The target was a DNA-binding response regulator from Betaproteobacteria: MQTIVPQALLIIDDHPVYREALAEILLKQFSTLGIDIKTASNANDGITLVDASEKNWVILLDVLMPGLNGLAGIKVFKQKHSVAHVVSISGLDTQIWEPKVVAAGATLFLSKNYTSLNIFQKLKPLFEDFQSNKAQSVAIEDHKLRLTQRQLEVLQLIALGHPNKIIADYLDIKEQTVKIHINQIFKELRVFNRTQAVLKAQKHQLLTAENVVSNHTP

The starting binder was a nanobody, numbered sequentially along its chain: QVQLQESGGGLVQPGGSLRLSCSASGSLSGFNIVGWYRQALGKQRELVANILVNGFYLYIDSVKGRFTISRDNAKNMVYLQMNSLKPEDTAVYFCNARRFIYGGKPRRDSYWGQGTQVTVSS

All structures and effects of mutations were inferred from computational predictions rather than measured.

The first mutant combined N32M, F56V, Y57M and L58Q. Binder Asn32 had grazed the target, while in CDR2, Phe56 had contacted target Ala159, Val198, Gln202 and Leu207; Tyr57, target Thr208, Glu210 and Asn211; and Leu58, target Gln156 and Leu207. Predicted affinity fell sharply, and no reliable complex emerged. Lost hydrophobic packing around target Leu207 was one possible cause.

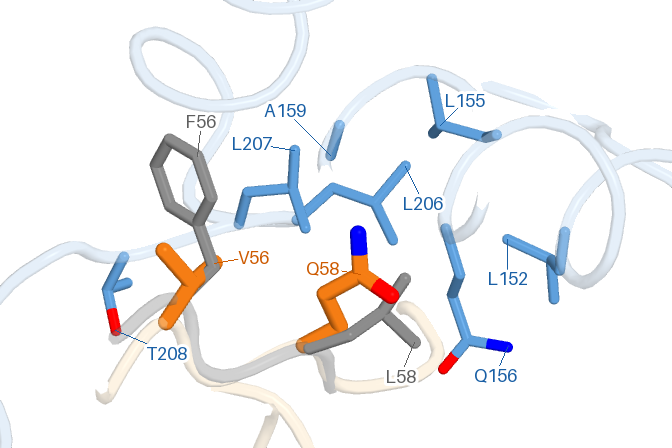
L58Q and F56V overlaid on the starting pose near target Gln156, Ala159 and Leu207, with old side chains gray, new ones orange and target residues blue. These views use one predicted model apiece and draw its polar contacts as dashes; the discussion ignores those that don't recur across predictions.

Y59V replaced a binder tyrosine that hydrogen-bonded to target Asn211 and, backbone to backbone, to target Leu206. It was predicted to be strongly deleterious. The binder could not be placed confidently, perhaps because this design depended on the Asn211 bond.

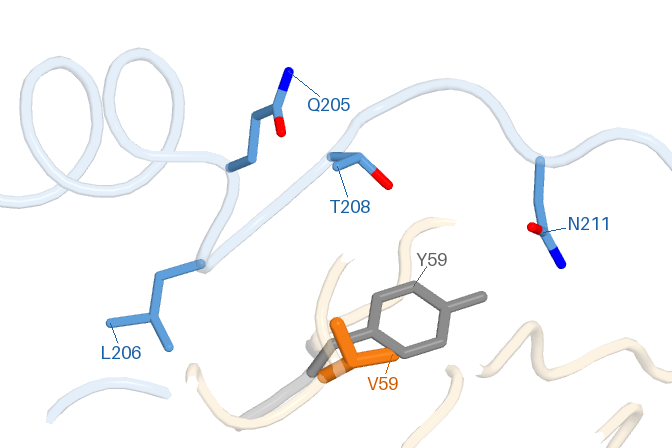
Y59V overlaid on the starting pose near target Leu206 and Asn211.

N32R, Y57D, Y59Q and F100D altered peripheral Asn32, both CDR2 tyrosines along target residues 206–211, and CDR3 Phe100, which rested against target Asp169 and Tyr170. The mutant ranked far lower. Its pose was uncertain, plausibly because three aromatic contacts had given way to polar or charged groups.

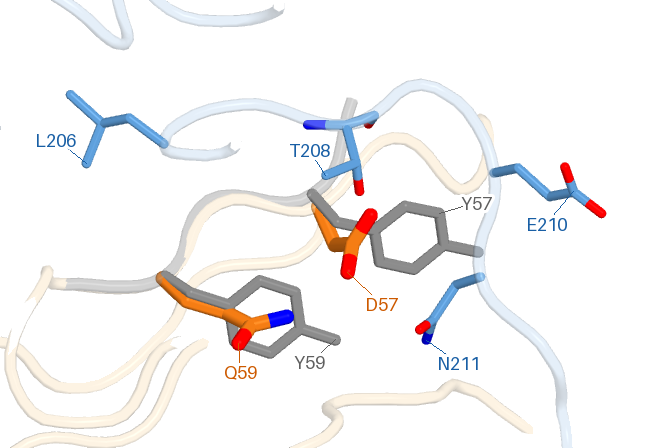
Y57D and Y59Q overlaid on the starting pose near target Leu206, Thr208 and Glu210.

I33T and Y57I changed CDR1 Ile33, which lay against target Gln156 and Leu160, and Tyr57, whose backbone paired with target Thr208. Predicted affinity dropped steeply, leaving no dependable pose. Threonine may have covered Leu160 poorly, but neither mutation was isolated.

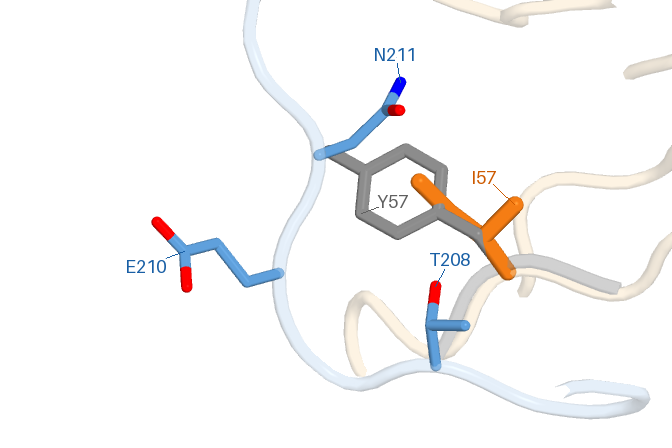
Y57I overlaid on the starting pose near target Thr208, Glu210 and Asn211.

Y57L alone removed the ring lying against target Glu210 and Asn211. It was predicted to boost binding and became the current lead. Leu57 kept the backbone bond to target Thr208 and contacted Ala209 and Glu210. Binder Tyr59 and Ile69 lost their bonds to target Asn211, while target Glu210 gained a backbone bond with binder Gly55 and a salt bridge with binder Arg71. The smaller side chain apparently let CDR2 pair further along the target strand.

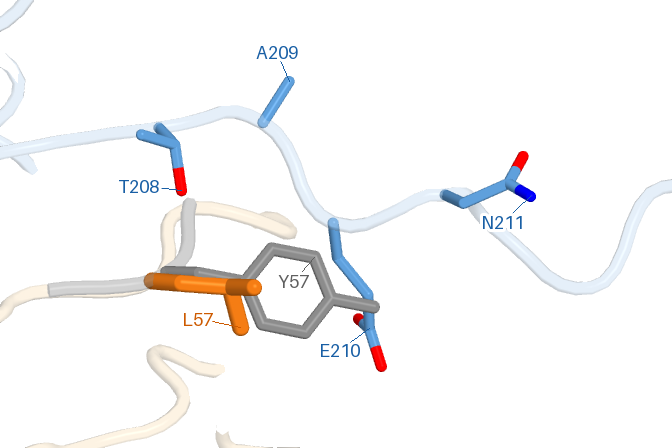
Y57L beside target Thr208, Ala209, Glu210 and Asn211.

I33T was next paired with R99K. Binder Ile33 had contacted target Gln156, Leu160 and Tyr170, whereas Arg99 only brushed that tyrosine. The mutant ranked far below the current lead and lacked a credible pose. Suspicion again fell on putting a smaller, polar residue against Leu160.

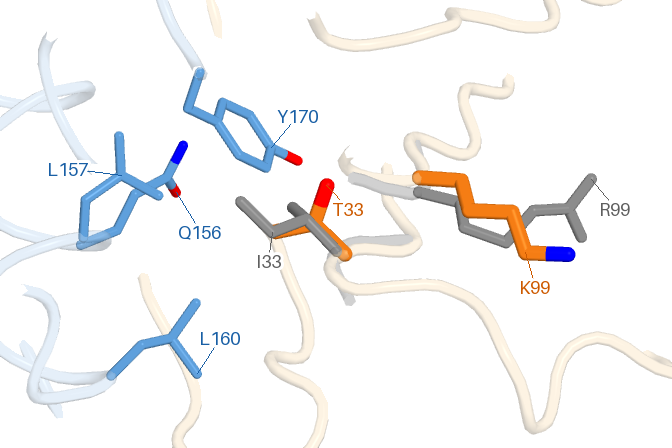
I33T and R99K overlaid on the lead's pose near target Gln156, Leu160 and Tyr170.

F56L and Y59V replaced the ring contacting target Ala159, Val198, Gln202 and Leu207 and the tyrosine paired with target Leu206. Predicted affinity rose, and both mutations were carried forward. Leu56 made only glancing contacts, Val59 kept the backbone bond, and binder Asn50 and Leu58 gained packing against target Gln156 and Leu206, respectively. Valine may now have been acceptable because the lead no longer used the bond from Tyr59 to target Asn211.

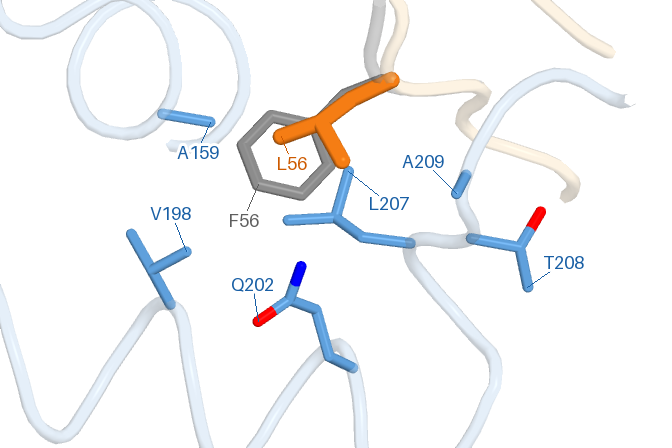
F56L beside target Ala159, Val198, Gln202 and Leu207.

N50S and L57S shortened binder Asn50, which hydrogen-bonded to target Gln156, and binder Leu57, which leaned on target Glu210. The pair was predicted to diminish binding greatly. No trustworthy complex resulted; serine may have been too short to preserve either interaction.

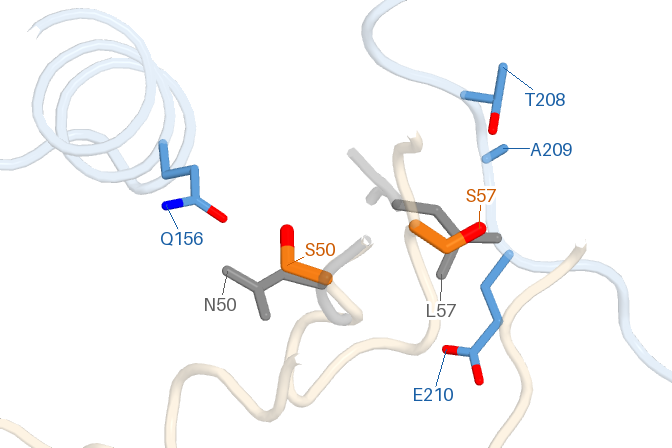
L57S and N50S overlaid on the lead's pose near target Gln156, Thr208 and Glu210.

R98Q removed a CDR3 salt bridge to target Glu153. It was predicted to be neutral and was not retained. Gln98 made no stable contact, but the pose shifted, and binder Phe100 left target Asp169 for Leu157, Leu160 and His162. This more hydrophobic seat may have offset the lost charge pair.

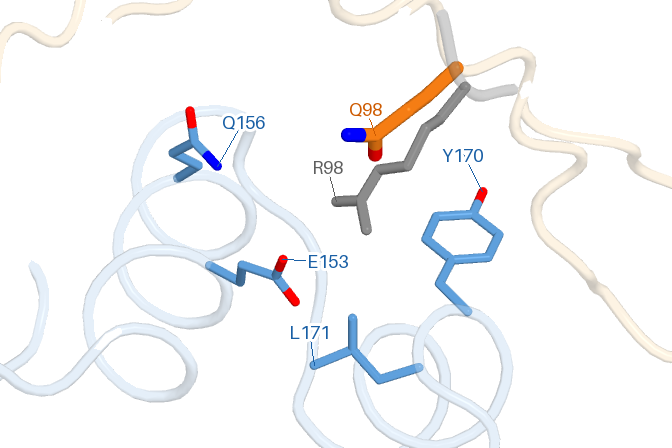
R98Q near target Glu153, Gln156 and Tyr170.

L52S and G55V changed a leucine covering target Gln156 and Leu160 and the glycine bonded to the backbone of target Glu210. Predicted affinity fell heavily, and the binder's placement became uncertain. Serine may have sacrificed nonpolar packing, or valine may have strained a turn suited to glycine.

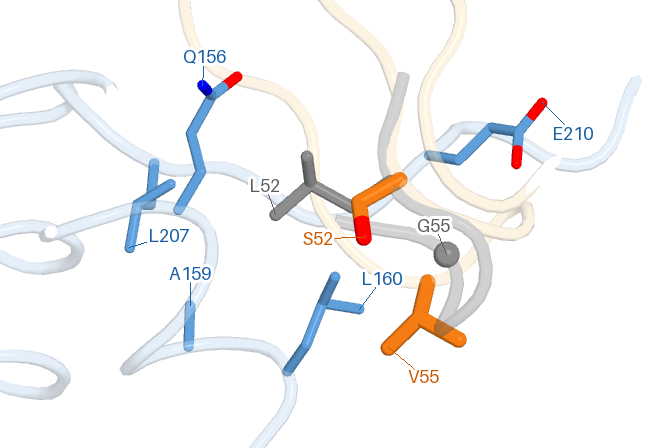
G55V and L52S overlaid on the lead's pose near target Gln156, Leu160 and Glu210.

L52F, L58Y, F100D and Y102R came together. The two leucines had between them touched target Gln156, Leu160, Leu206 and Leu207, and the two aromatics target Ile166, Asp169 and Tyr170. The mutant ranked much lower, without a reliable pose. Larger rings could have crowded CDR2, and charged residues could have disrupted CDR3 packing.

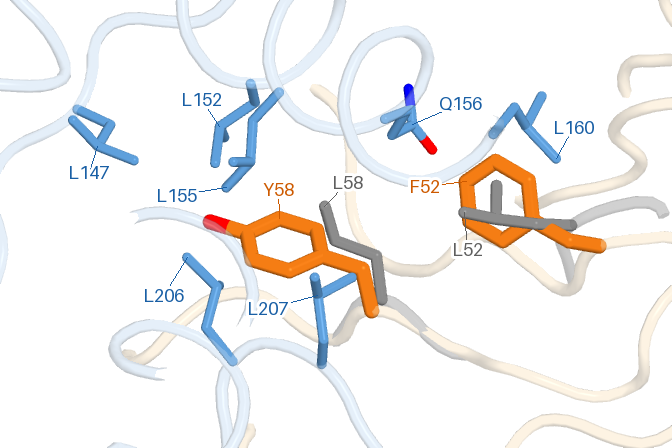
L58Y and L52F overlaid on the lead's pose near target Gln156, Leu160, Leu206 and Leu207.

V59Y restored tyrosine where valine had paired with the backbone of target Leu206. The reversion was predicted to be deleterious. That bond survived and binder Ile60 gained contact with target Leu152, but binder Leu58 and Asn32 lost packing on target Leu206 and Tyr170, respectively. In this background, valine seemed to seat neighboring Leu58 better.

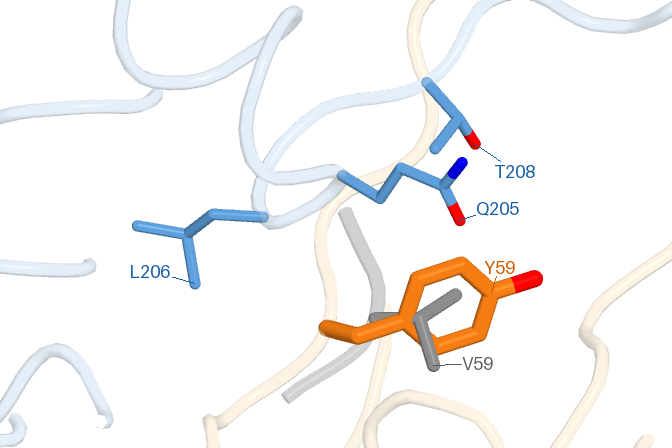
V59Y beside target Gln205, Leu206 and Thr208.

Another mutant carried V53S, R98Q, Y102G and S110D. Binder Val53 had skimmed target Leu160, Arg98 had paired with target Glu153, Tyr102 had touched target Ile166, and Ser110 had no consistent partner. It ranked higher and became the current lead. Ser53 still skimmed Leu160, while the other new residues made no lasting contact. As with R98Q alone, binder Phe100 settled against target Leu157, Leu160 and His162; binder Tyr37 also lost its hydrogen bond to target Glu153. Because R98Q alone had been neutral, the gain presumably involved the other mutations, although the contacts did not show how.

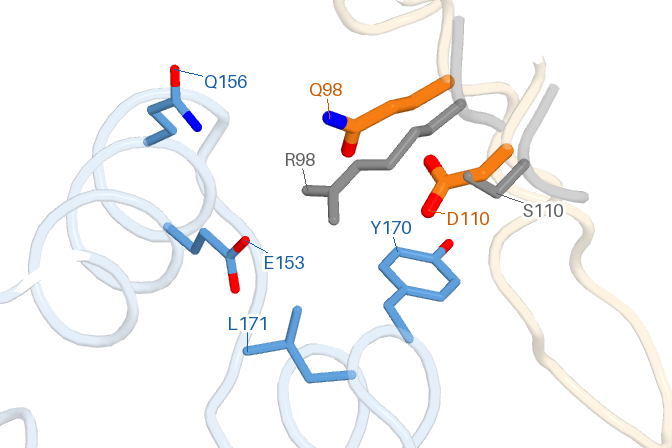
R98Q and S110D with target Glu153, Gln156 and Tyr170.

D109E lengthened an acidic CDR3 residue that had no persistent target contact. Predicted affinity was essentially unchanged, and the lead was kept. Glutamate likewise found no partner, consistent with a conservative change outside the interface.

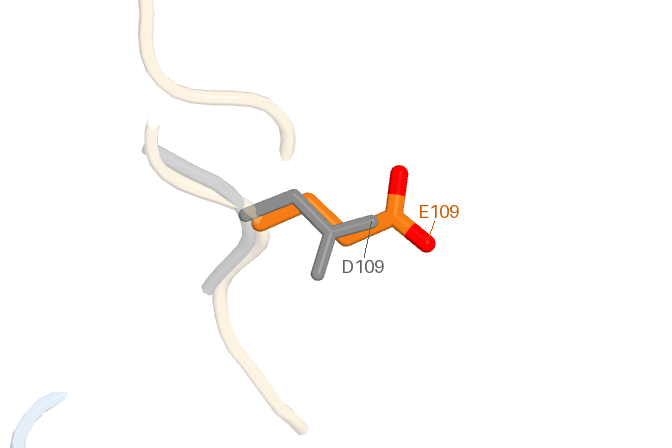
D109E, with no target residue close enough to be drawn.

S53L, L57K, Q98L and P106I followed. Binder Ser53 had grazed target Leu160, Leu57 had lain along target Thr208 and Glu210, Gln98 had been unengaged, and Pro106 had rested on target Asp169 and Tyr170. The set was predicted to diminish binding severely and gave no convincing pose. Losing proline may have loosened CDR3, but no single cause could be assigned.

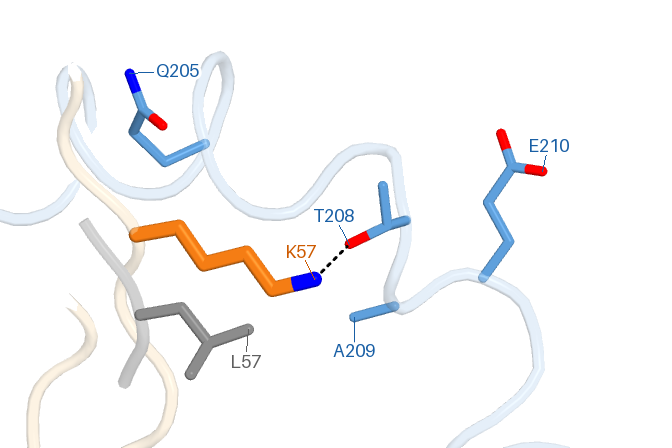
L57K near target Thr208, Ala209 and Glu210.

R99K and D109E altered two CDR3 residues lacking stable target contacts. The mutant ranked about level with the current lead and was not adopted. Both charges were preserved, and neither new residue engaged the target. This tolerance pointed to I33T as the likelier liability in its earlier pairing with R99K.

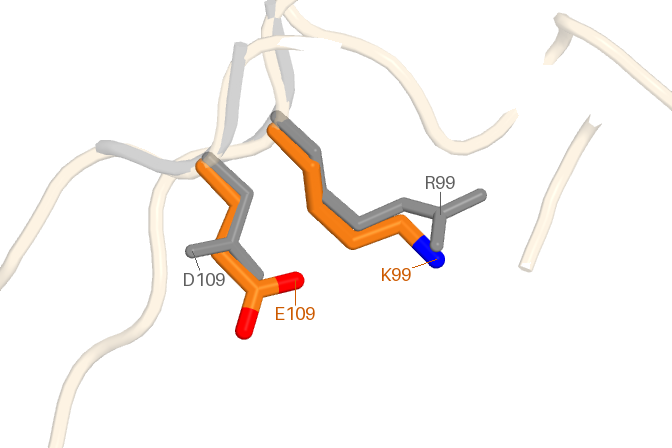
R99K and D109E, with no target residue close enough to be drawn.

L57K, F100Y, G102Y and D109E were combined. Binder Leu57 had contacted target Thr208 and Glu210, and Phe100 target Leu157, Leu160, His162 and Tyr170; the other two had no steady partners. Predicted affinity fell. Lys57 preserved its predecessor's contacts, Tyr102 brushed target His162 and Tyr170, and Glu109 stayed free, but Tyr100 lacked the contact with target Leu160. Its added hydroxyl may have suited that partly hydrophobic patch poorly, although F100Y was not tested alone.

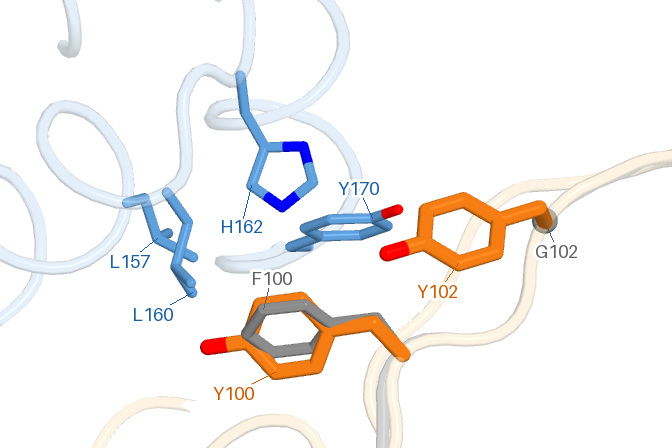
F100Y and G102Y beside target Leu157, Leu160, His162 and Tyr170.

The best design ranked far above the start, had a confidently predicted interface, and carried V53S, F56L, Y57L, Y59V, R98Q, Y102G and S110D: QVQLQESGGGLVQPGGSLRLSCSASGSLSGFNIVGWYRQALGKQRELVANILSNGLLLVIDSVKGRFTISRDNAKNMVYLQMNSLKPEDTAVYFCNAQRFIGGGKPRRDDYWGQGTQVTVSS

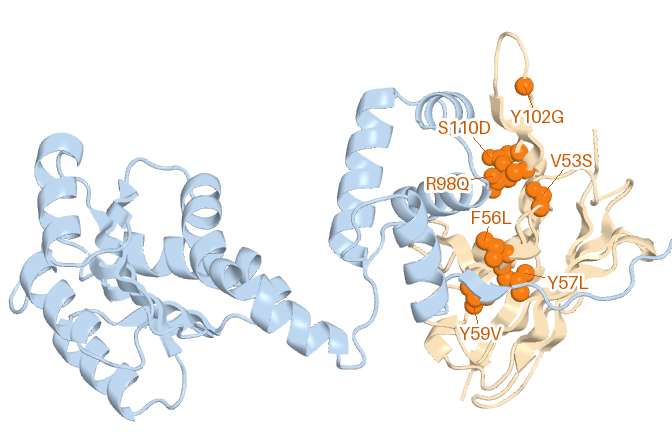
The final complex, with the target pale blue, the binder pale orange and side chains that differ from the start as orange spheres.

Overall, the predictions favored a CDR2 whose backbone at Gly55, Leu57 and Val59 paired with target Glu210, Thr208 and Leu206, supported by a salt bridge from binder Arg71 to Glu210. Leucine was preferred to tyrosine at binder position 57, whereas valine at 59 helped with Leu56 and Leu57 present but was strongly disfavored in the starting design.

Around target Gln156 and Leu160, the favored designs kept aliphatic binder residues at 33, 52 and 58, hydrogen-bonding asparagines at 50 and 54, and Phe100 against target Leu157, Leu160, His162 and Tyr170. The salt bridge from binder Arg98 was dispensable, and positions 99 and 109 tolerated conservative changes. The predictions argued against small polar residues at binder positions 33, 52 and 57, a shorter side chain at 50, and replacement of Gly55, Leu58, Phe100 or Pro106, although each of these cautions rested on mutants with several changes.